The binder covered a surface of EthD, an ethyl tert-butyl ether degradation protein from Pseudomonadota, where helices run alongside the edge of a sheet. Charged side chains crowd this face, interrupted by small hydrophobic patches, and the 91-residue minibinder laid two helices across it.

Target sequence: MITRTAVFEGMIKPGREEAFKHAVVTRLGPAWKAFPHALDVRLFYIEDADEGAPPIVMMQQIDYPSREALAEALASPARDAARAATLEVLEMFEGRFYHYVSEGNAVEAVEAAQTR

Starting binder: SPFRSLDALRAYYAAYFARLRARQAALLAQLRAAMADENDPSLSRGARRRARRRIDALAEEMEQLDQQDDRDINEYGRLPTVVQQQERQNQ

Predicted complex (target, then binder):
């Protein structure tokens, strides 16, 4: 399983917190759910972090069954909708937006693969 | 900022992102063709190994485009403020 994680590192502009969260639900949420092959769509607002951790406000994850499925999603019109919604949200944000792509496995599956 | 108005900025980036999406679609078509070759039992082992190398190269190129898209989104997100300030100064 492939997981693409979006990270919003920084802070929401003062006085825009409610508007930011509203736009996430009403603009980004529908765009994220429209990605082809998406298995699960998750949203995380960071409630607490260790001292010294990057100041991440929000993360979002989408699971895909394969790298090819992710590639199809990223080349689709849904990507254009997500980009437009992200740009709108970033007008209320001071910081950086970026992604990680990771292979998601149960620990038992990783252990079995390494012992073969 | 090289942009005189928000409309000019938005038009430039809309065209840019459309070209990026077109390039991603072209790479995906090539990736699908290479995957079909890798999985074709009628091809030689050498041909299937070459297909695997092409899959890996295409996947890397698509990852570089995705990273470029993130950089462009971050840069584009700052420009509306700069352009709006320039518009106010010119009025």
């Amino acid at each position: 399983m492939i997981t693409r994680t979006a990270v919003f590192e920084g802070m929401i502009k003062p006085g825009r917190e409610e508007a930011f969260k509203h736009a996430v639900v009403t603009r980004l949420g529908p765009a994220w759910k429209a990605f082809p092959h998406a298995l699960d769509v998750r949203l995380f607002y960071i409630e607490d972090a260790d001292e010294g951790a990057p100041p991440i406000v929000m993360m979002q994850q989408i699971d895909y069954p394969s790298r090819e499925a992710l590639a199809e999603a990223l080349a689709s019109p849904a990507r254009d909708a997500a980009r437009a919604a992200t740009l709108e949200v970033l007008e209320m944000f001071e910081g950086r937006f970026y992604h990680y792509v990771s292979e998601g496995n149960a620990v038992e599956a990783v252990e079995a693969a390494q012992t073969r | 900022s090289p942009f005189r108005s928000l409309d000019a900025l938005r038009a430039y980036y809309a065209a840019y992102f459309a070209r990026l999406r077109a390039r991603q679609a072209a790479l995906l078509a090539q990736l699908r063709a290479a995957m079909a070759d890798e999985n074709d039992p009628s091809l030689s082992r050498g041909a299937r190994r070459r297909a695997r190398r092409r899959i890996d190269a295409l996947a890397e190129e698509m990852e570089q485009l995705d990273q470029q898209d993130d950089r462009d989104i971050n840069e584009y997100g700052r420009l509306p403020t700069v352009v709006q300030q320039q518009e106010r100064q010119n009025q």

All structures and effects on binding described here were computed, and none was measured. Each step was made on the best design so far, called the reference, and compared with it.

## Step 1: R21G

Consider R21G, which removed a first-helix arginine that formed a salt bridge with target D80. Predicted binding improved, and the variant became the reference. Glycine hardly reached D80, but binder F17 met target L87, while binder Q24 and Y76 gained hydrogen bonds to target R83 and E91, respectively. Losing the long side chain may have let the helices settle better.

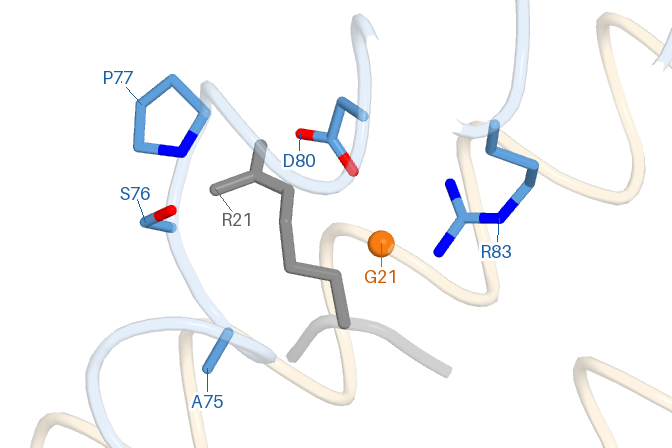
R21G near target D80 and R83, with the old side chain in gray, the new in orange and target residues in blue. In every panel, a dashed line is a polar contact in that particular model; the discussion ignores those that don't recur across predictions.

## Step 2: G77N

G77N replaced a second-helix glycine that grazed target L90. It was predicted to leave binding about unchanged and was set aside. Asparagine rested against L90, but losses elsewhere, including the salt bridge from binder R10 to target E91, may have offset that gain.

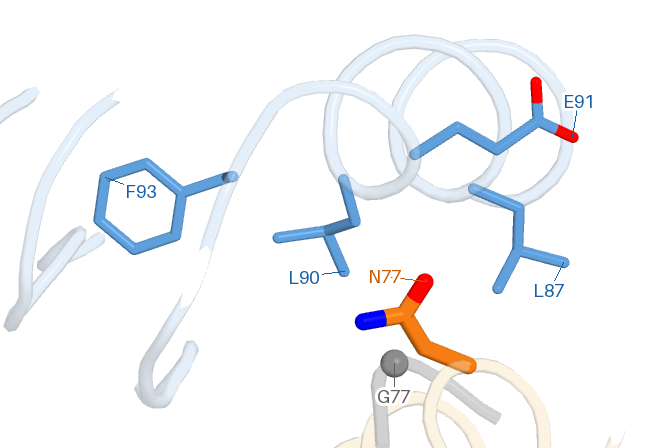
G77N beside target L87, L90 and E91.

## Step 3: M62G and D70A

On the second helix, M62G removed a side chain lying against target A71, and D70A removed one hydrogen-bonded to target H99. The modelled hold was looser, so neither was kept. Glycine made no lasting contact and alanine scarcely reached H99. Either loss could have mattered, as could glycine's tendency to destabilize helices.

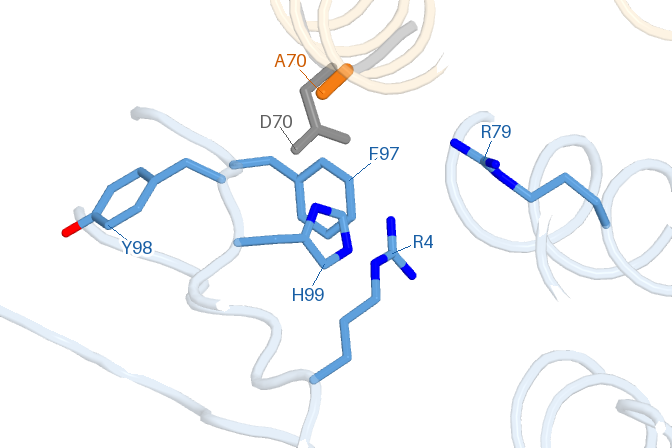
D70A with target R4, F97 and H99.

## Step 4: I55F and D69N

I55F enlarged a second-helix residue that brushed target E68, while D69N neutralized an aspartate paired with target R79 and R83. The computed effect was unfavorable, and the reference stood. Phenylalanine leaned on E68, and asparagine offered only a hydrogen bond to R83. The added packing probably could not repay the lost attraction to the arginines.

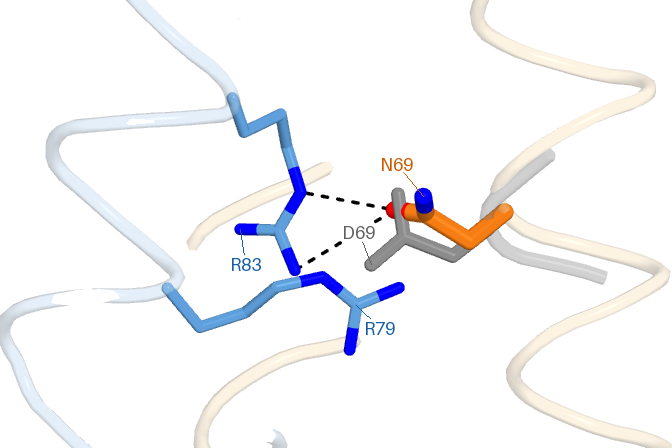
D69N facing target R79 and R83.

## Step 5: A59L and I73Q

Also on the second helix, A59L replaced an alanine with no stable target contact, and I73Q an isoleucine nestled against target R83, L87 and F97. The pair yielded a binder predicted to grip far more firmly, and both were carried forward.

Leucine reached target R67 and E68, while glutamine kept isoleucine's partners. Nearby, binder D70 gained a salt bridge to target R4. Leucine plausibly filled a gap along the carbon stems of the charged side chains, and glutamine may have suited a partly polar site, but their contributions were not separated.

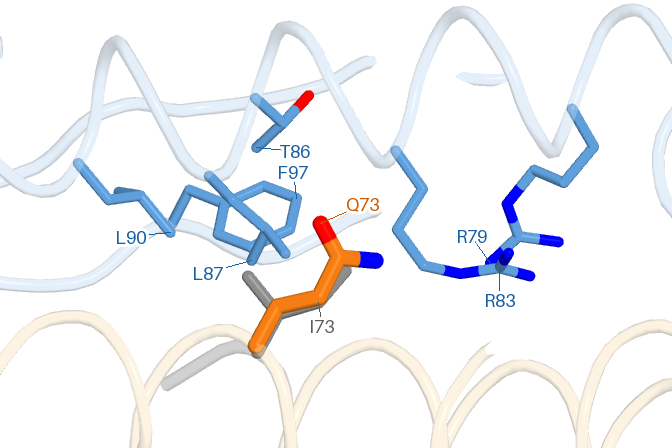
I73Q among target R83, L87 and F97.

## Step 6: F17M and M35G

Consider F17M and M35G on the first helix, where phenylalanine had touched target R83 and L87, and methionine target E68. Predicted binding worsened, and both were dropped. The new M17 retained only R83, and G35 lost touch with the target, suggesting that this helix now covered the surface less well.

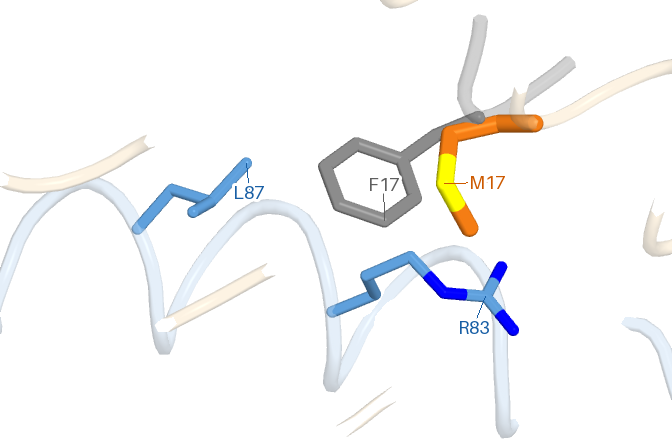
F17M beside target R83 and L87.

## Step 7: A25M and L59D

A25M lengthened a first-helix alanine that skimmed target A75, and L59D replaced the leucine against target R67 and E68. Against the reference, this was predicted to be a far poorer binder and was discarded. Methionine reached target P77, but aspartate held no contact, and binder M35, R52 and M62 lost contacts too. A negative charge near target E68 may have pushed this end of the interface apart.

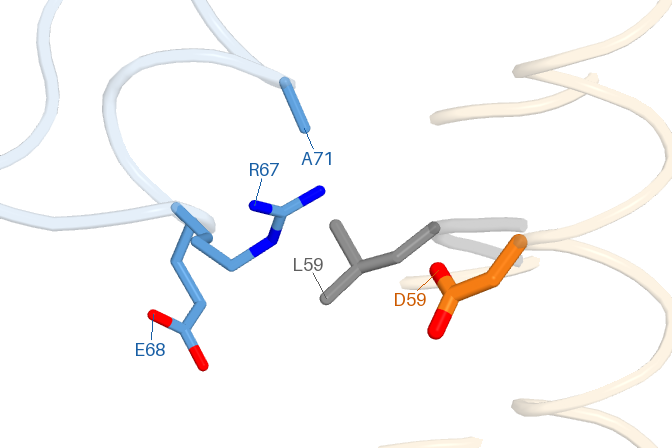
L59D near target R67, E68 and A71.

## Step 8: L28K and Q73W

L28K replaced a first-helix leucine lying on target E72 and A75, and Q73W the glutamine against target R83, L87 and F97. The modelled hold loosened, leaving the reference in place. Lysine kept leucine's partners, and tryptophan added target T86 and L90. However, binder D70 and N74 lost their packing against F97, so the bulky ring may have gained surface at its neighbors' expense.

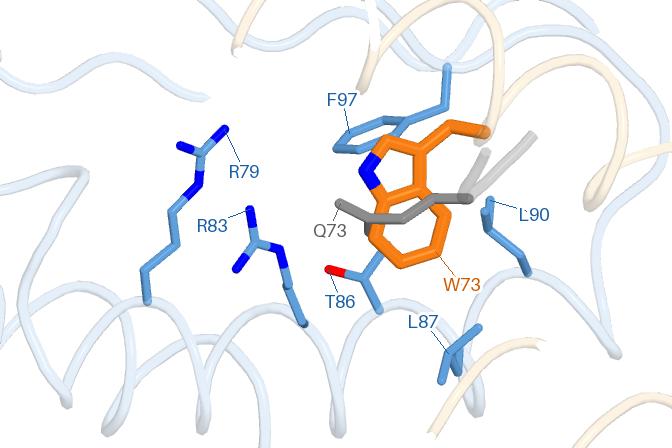
Q73W with target R83, T86, L87, L90 and F97.

## Step 9: Y76F

Y76F removed the hydroxyl from a second-helix tyrosine that touched target L87 and hydrogen-bonded to target E91. The computed effect was roughly null, and tyrosine stayed. Phenylalanine lost E91 and only brushed L87, which binder Y13 now contacted. The hydrogen bond apparently added little, as is common where water competes.

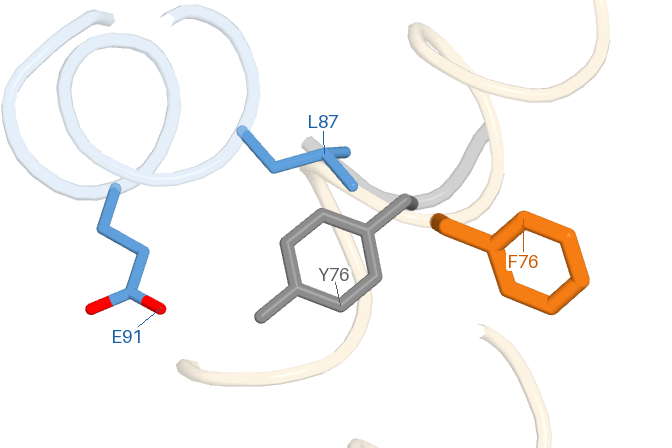
Y76F beside target L87 and E91.

## Step 10: R10Q and L28F

On the first helix, R10Q replaced the arginine paired with target E91, and L28F the leucine against target E72 and A75. The resulting binder was expected to grip about as firmly and was not adopted. Glutamine scarcely met E91, while phenylalanine added target A71. The effects may have cancelled, or both may have been small.

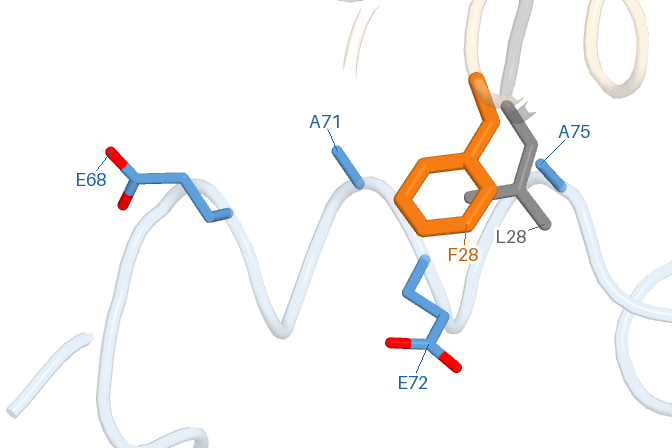
L28F over target A71, E72 and A75.

## Step 11: Q24L and D66K

Consider Q24L and D66K, one on each helix. The glutamine had touched target A75 and hydrogen-bonded to target R83, while the aspartate formed salt bridges with target R4 and R79. Predicted binding fell sharply, and neither was kept.

Leucine lay against A75 and R79 but could not supply the hydrogen bond. Lysine brought positive charge close to R4, and binder E63 lost its salt bridge to target R67. Turning attraction into repulsion was a likely cause, though Q24L may have contributed.

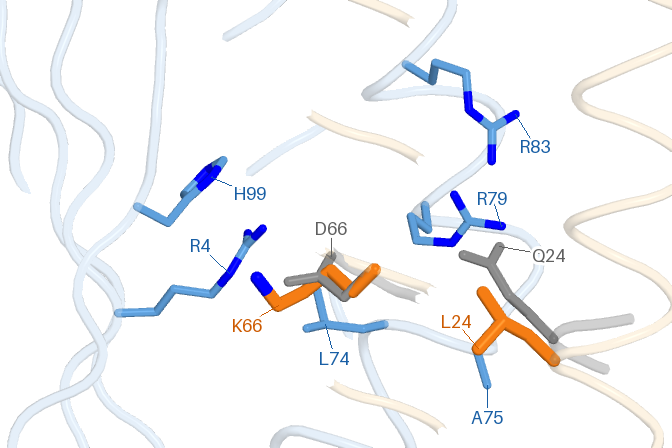
D66K and Q24L with target R4, L74, A75, R79 and R83.

## Step 12: F17A and A25P

F17A removed the ring against target R83 and L87, and A25P replaced the alanine at the edge of target A75. The prediction was a poorer binder, so the reference remained. A17 hardly reached R83, and P25 made no stable contact. Lost packing and proline's disruption of helical hydrogen bonding were both plausible reasons.

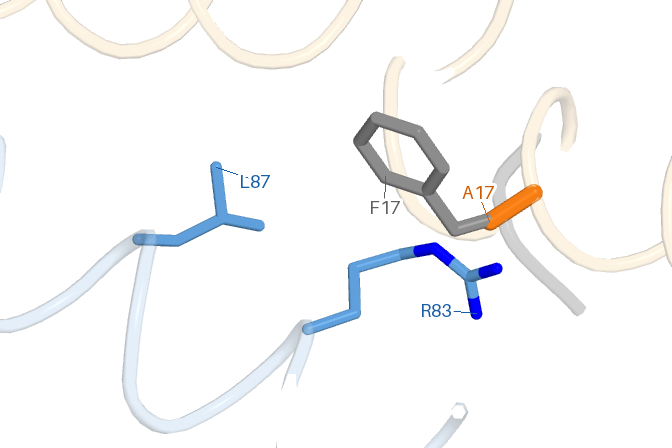
F17A opposite target R83 and L87.

## Step 13: Q73W and Y76N

Q73W again replaced the glutamine against target R83, L87 and F97, now with Y76N replacing the tyrosine on target L87 and E91. The modelled hold was far looser, and both were rejected. Tryptophan touched target L87, L90 and F97 but lost R83, while asparagine lost contact altogether. Binder D70 again gave up target R4 and F97, hinting that tryptophan disturbed its surroundings, perhaps more seriously without the tyrosine.

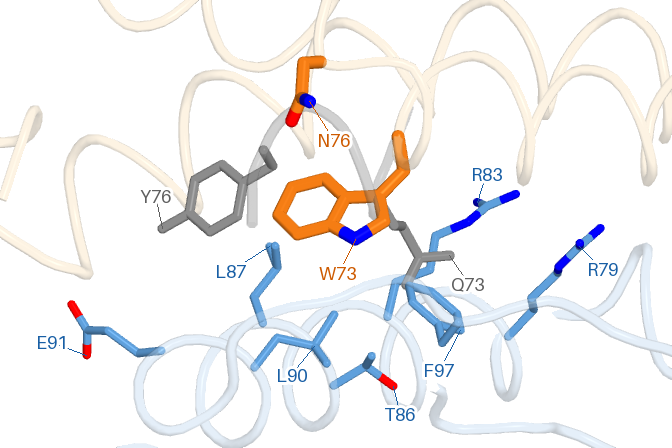
Q73W and Y76N with target R83, L87, L90, E91 and F97.

## Step 14: A25Y and P80A

A25Y enlarged the alanine that skimmed target A75, and P80A replaced a second-helix proline resting on target E91. The computed effect was favorable, making this the reference. Tyrosine lay against target A75 and S76 and hydrogen-bonded to the S76 backbone and target D80, while alanine kept the E91 contact. Tyrosine's reach and polar tip may have suited this loop, although removing proline could also have eased the binder's helix.

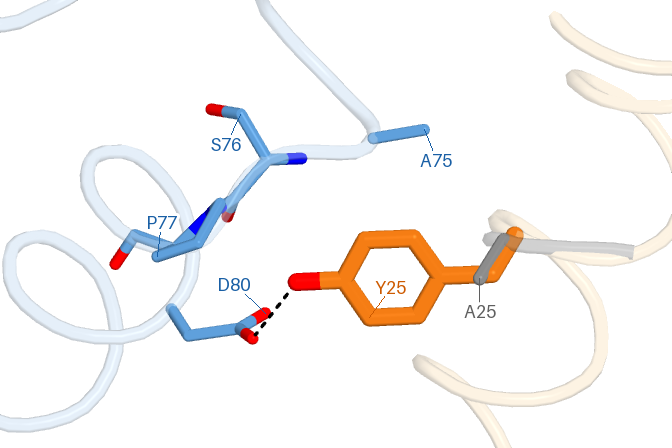
A25Y beside target A75, S76, P77 and D80.

## Step 15: L6A

L6A shortened a first-helix leucine touching target E91. It yielded a binder predicted to grip about as firmly, and leucine was retained. Alanine made no lasting contact, suggesting that this peripheral packing was dispensable.

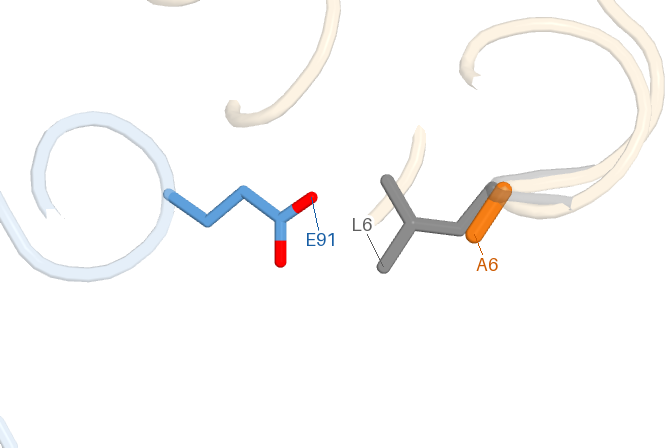
L6A near target E91.

## Step 16: Y76K

Consider Y76K, which replaced the tyrosine that touched target L87 and hydrogen-bonded to target E91. Predicted binding hardly moved, and the reference stood. Lysine kept the L87 contact and formed a salt bridge with E91, probably trading one modest interaction for another.

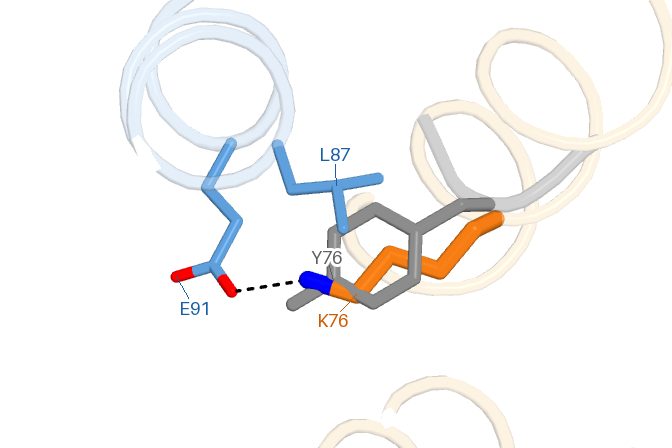
Y76K with target L87 and E91.

## The resulting design

The best design was that of step 14, carrying R21G, A25Y, A59L, I73Q and P80A. It was predicted to bind far better than the start, and its interface was modelled with confidence.

Final binder: SPFRSLDALRAYYAAYFARLGARQYALLAQLRAAMADENDPSLSRGARRRARRRIDALLEEMEQLDQQDDRDQNEYGRLATVVQQQERQNQ

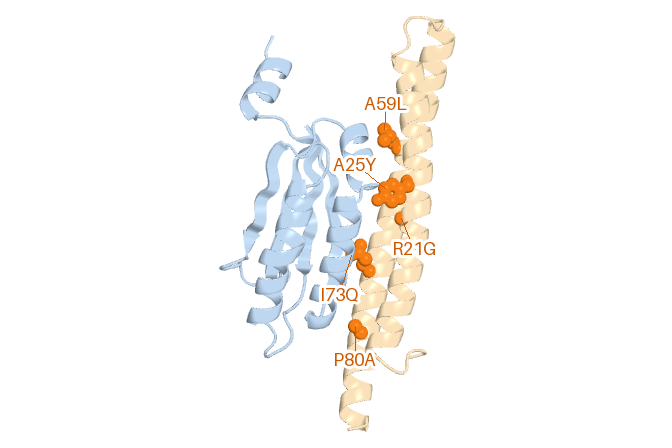
The whole final complex, with the target in pale blue, the binder in pale orange and side chains differing from the start as orange spheres.

## What this target wants

The predictions favored an acidic center on the binder's second helix, with D66 and D69 facing the target's cluster of R4, R79 and R83, and D70 hydrogen-bonded to target H99. Around it they favored hydrophobic packing from binder F17, M35, L59 and M62, a medium-sized glutamine at 73, a tyrosine at 25 reaching the target's loop, and glycine over arginine at 21. Except at position 21, these preferences were inferred from paired substitutions.

Binder positions 6, 76 and 77 tolerated the single substitutions tried, and extra contact there did not ensure better predicted binding. The features to avoid, judging by the poorer variants, were neutralized or reversed charges in the acidic center, an acid at 59 beside target E68, tryptophan at 73, proline at 25, and the removal of large side chains from positions 17, 35 and 62.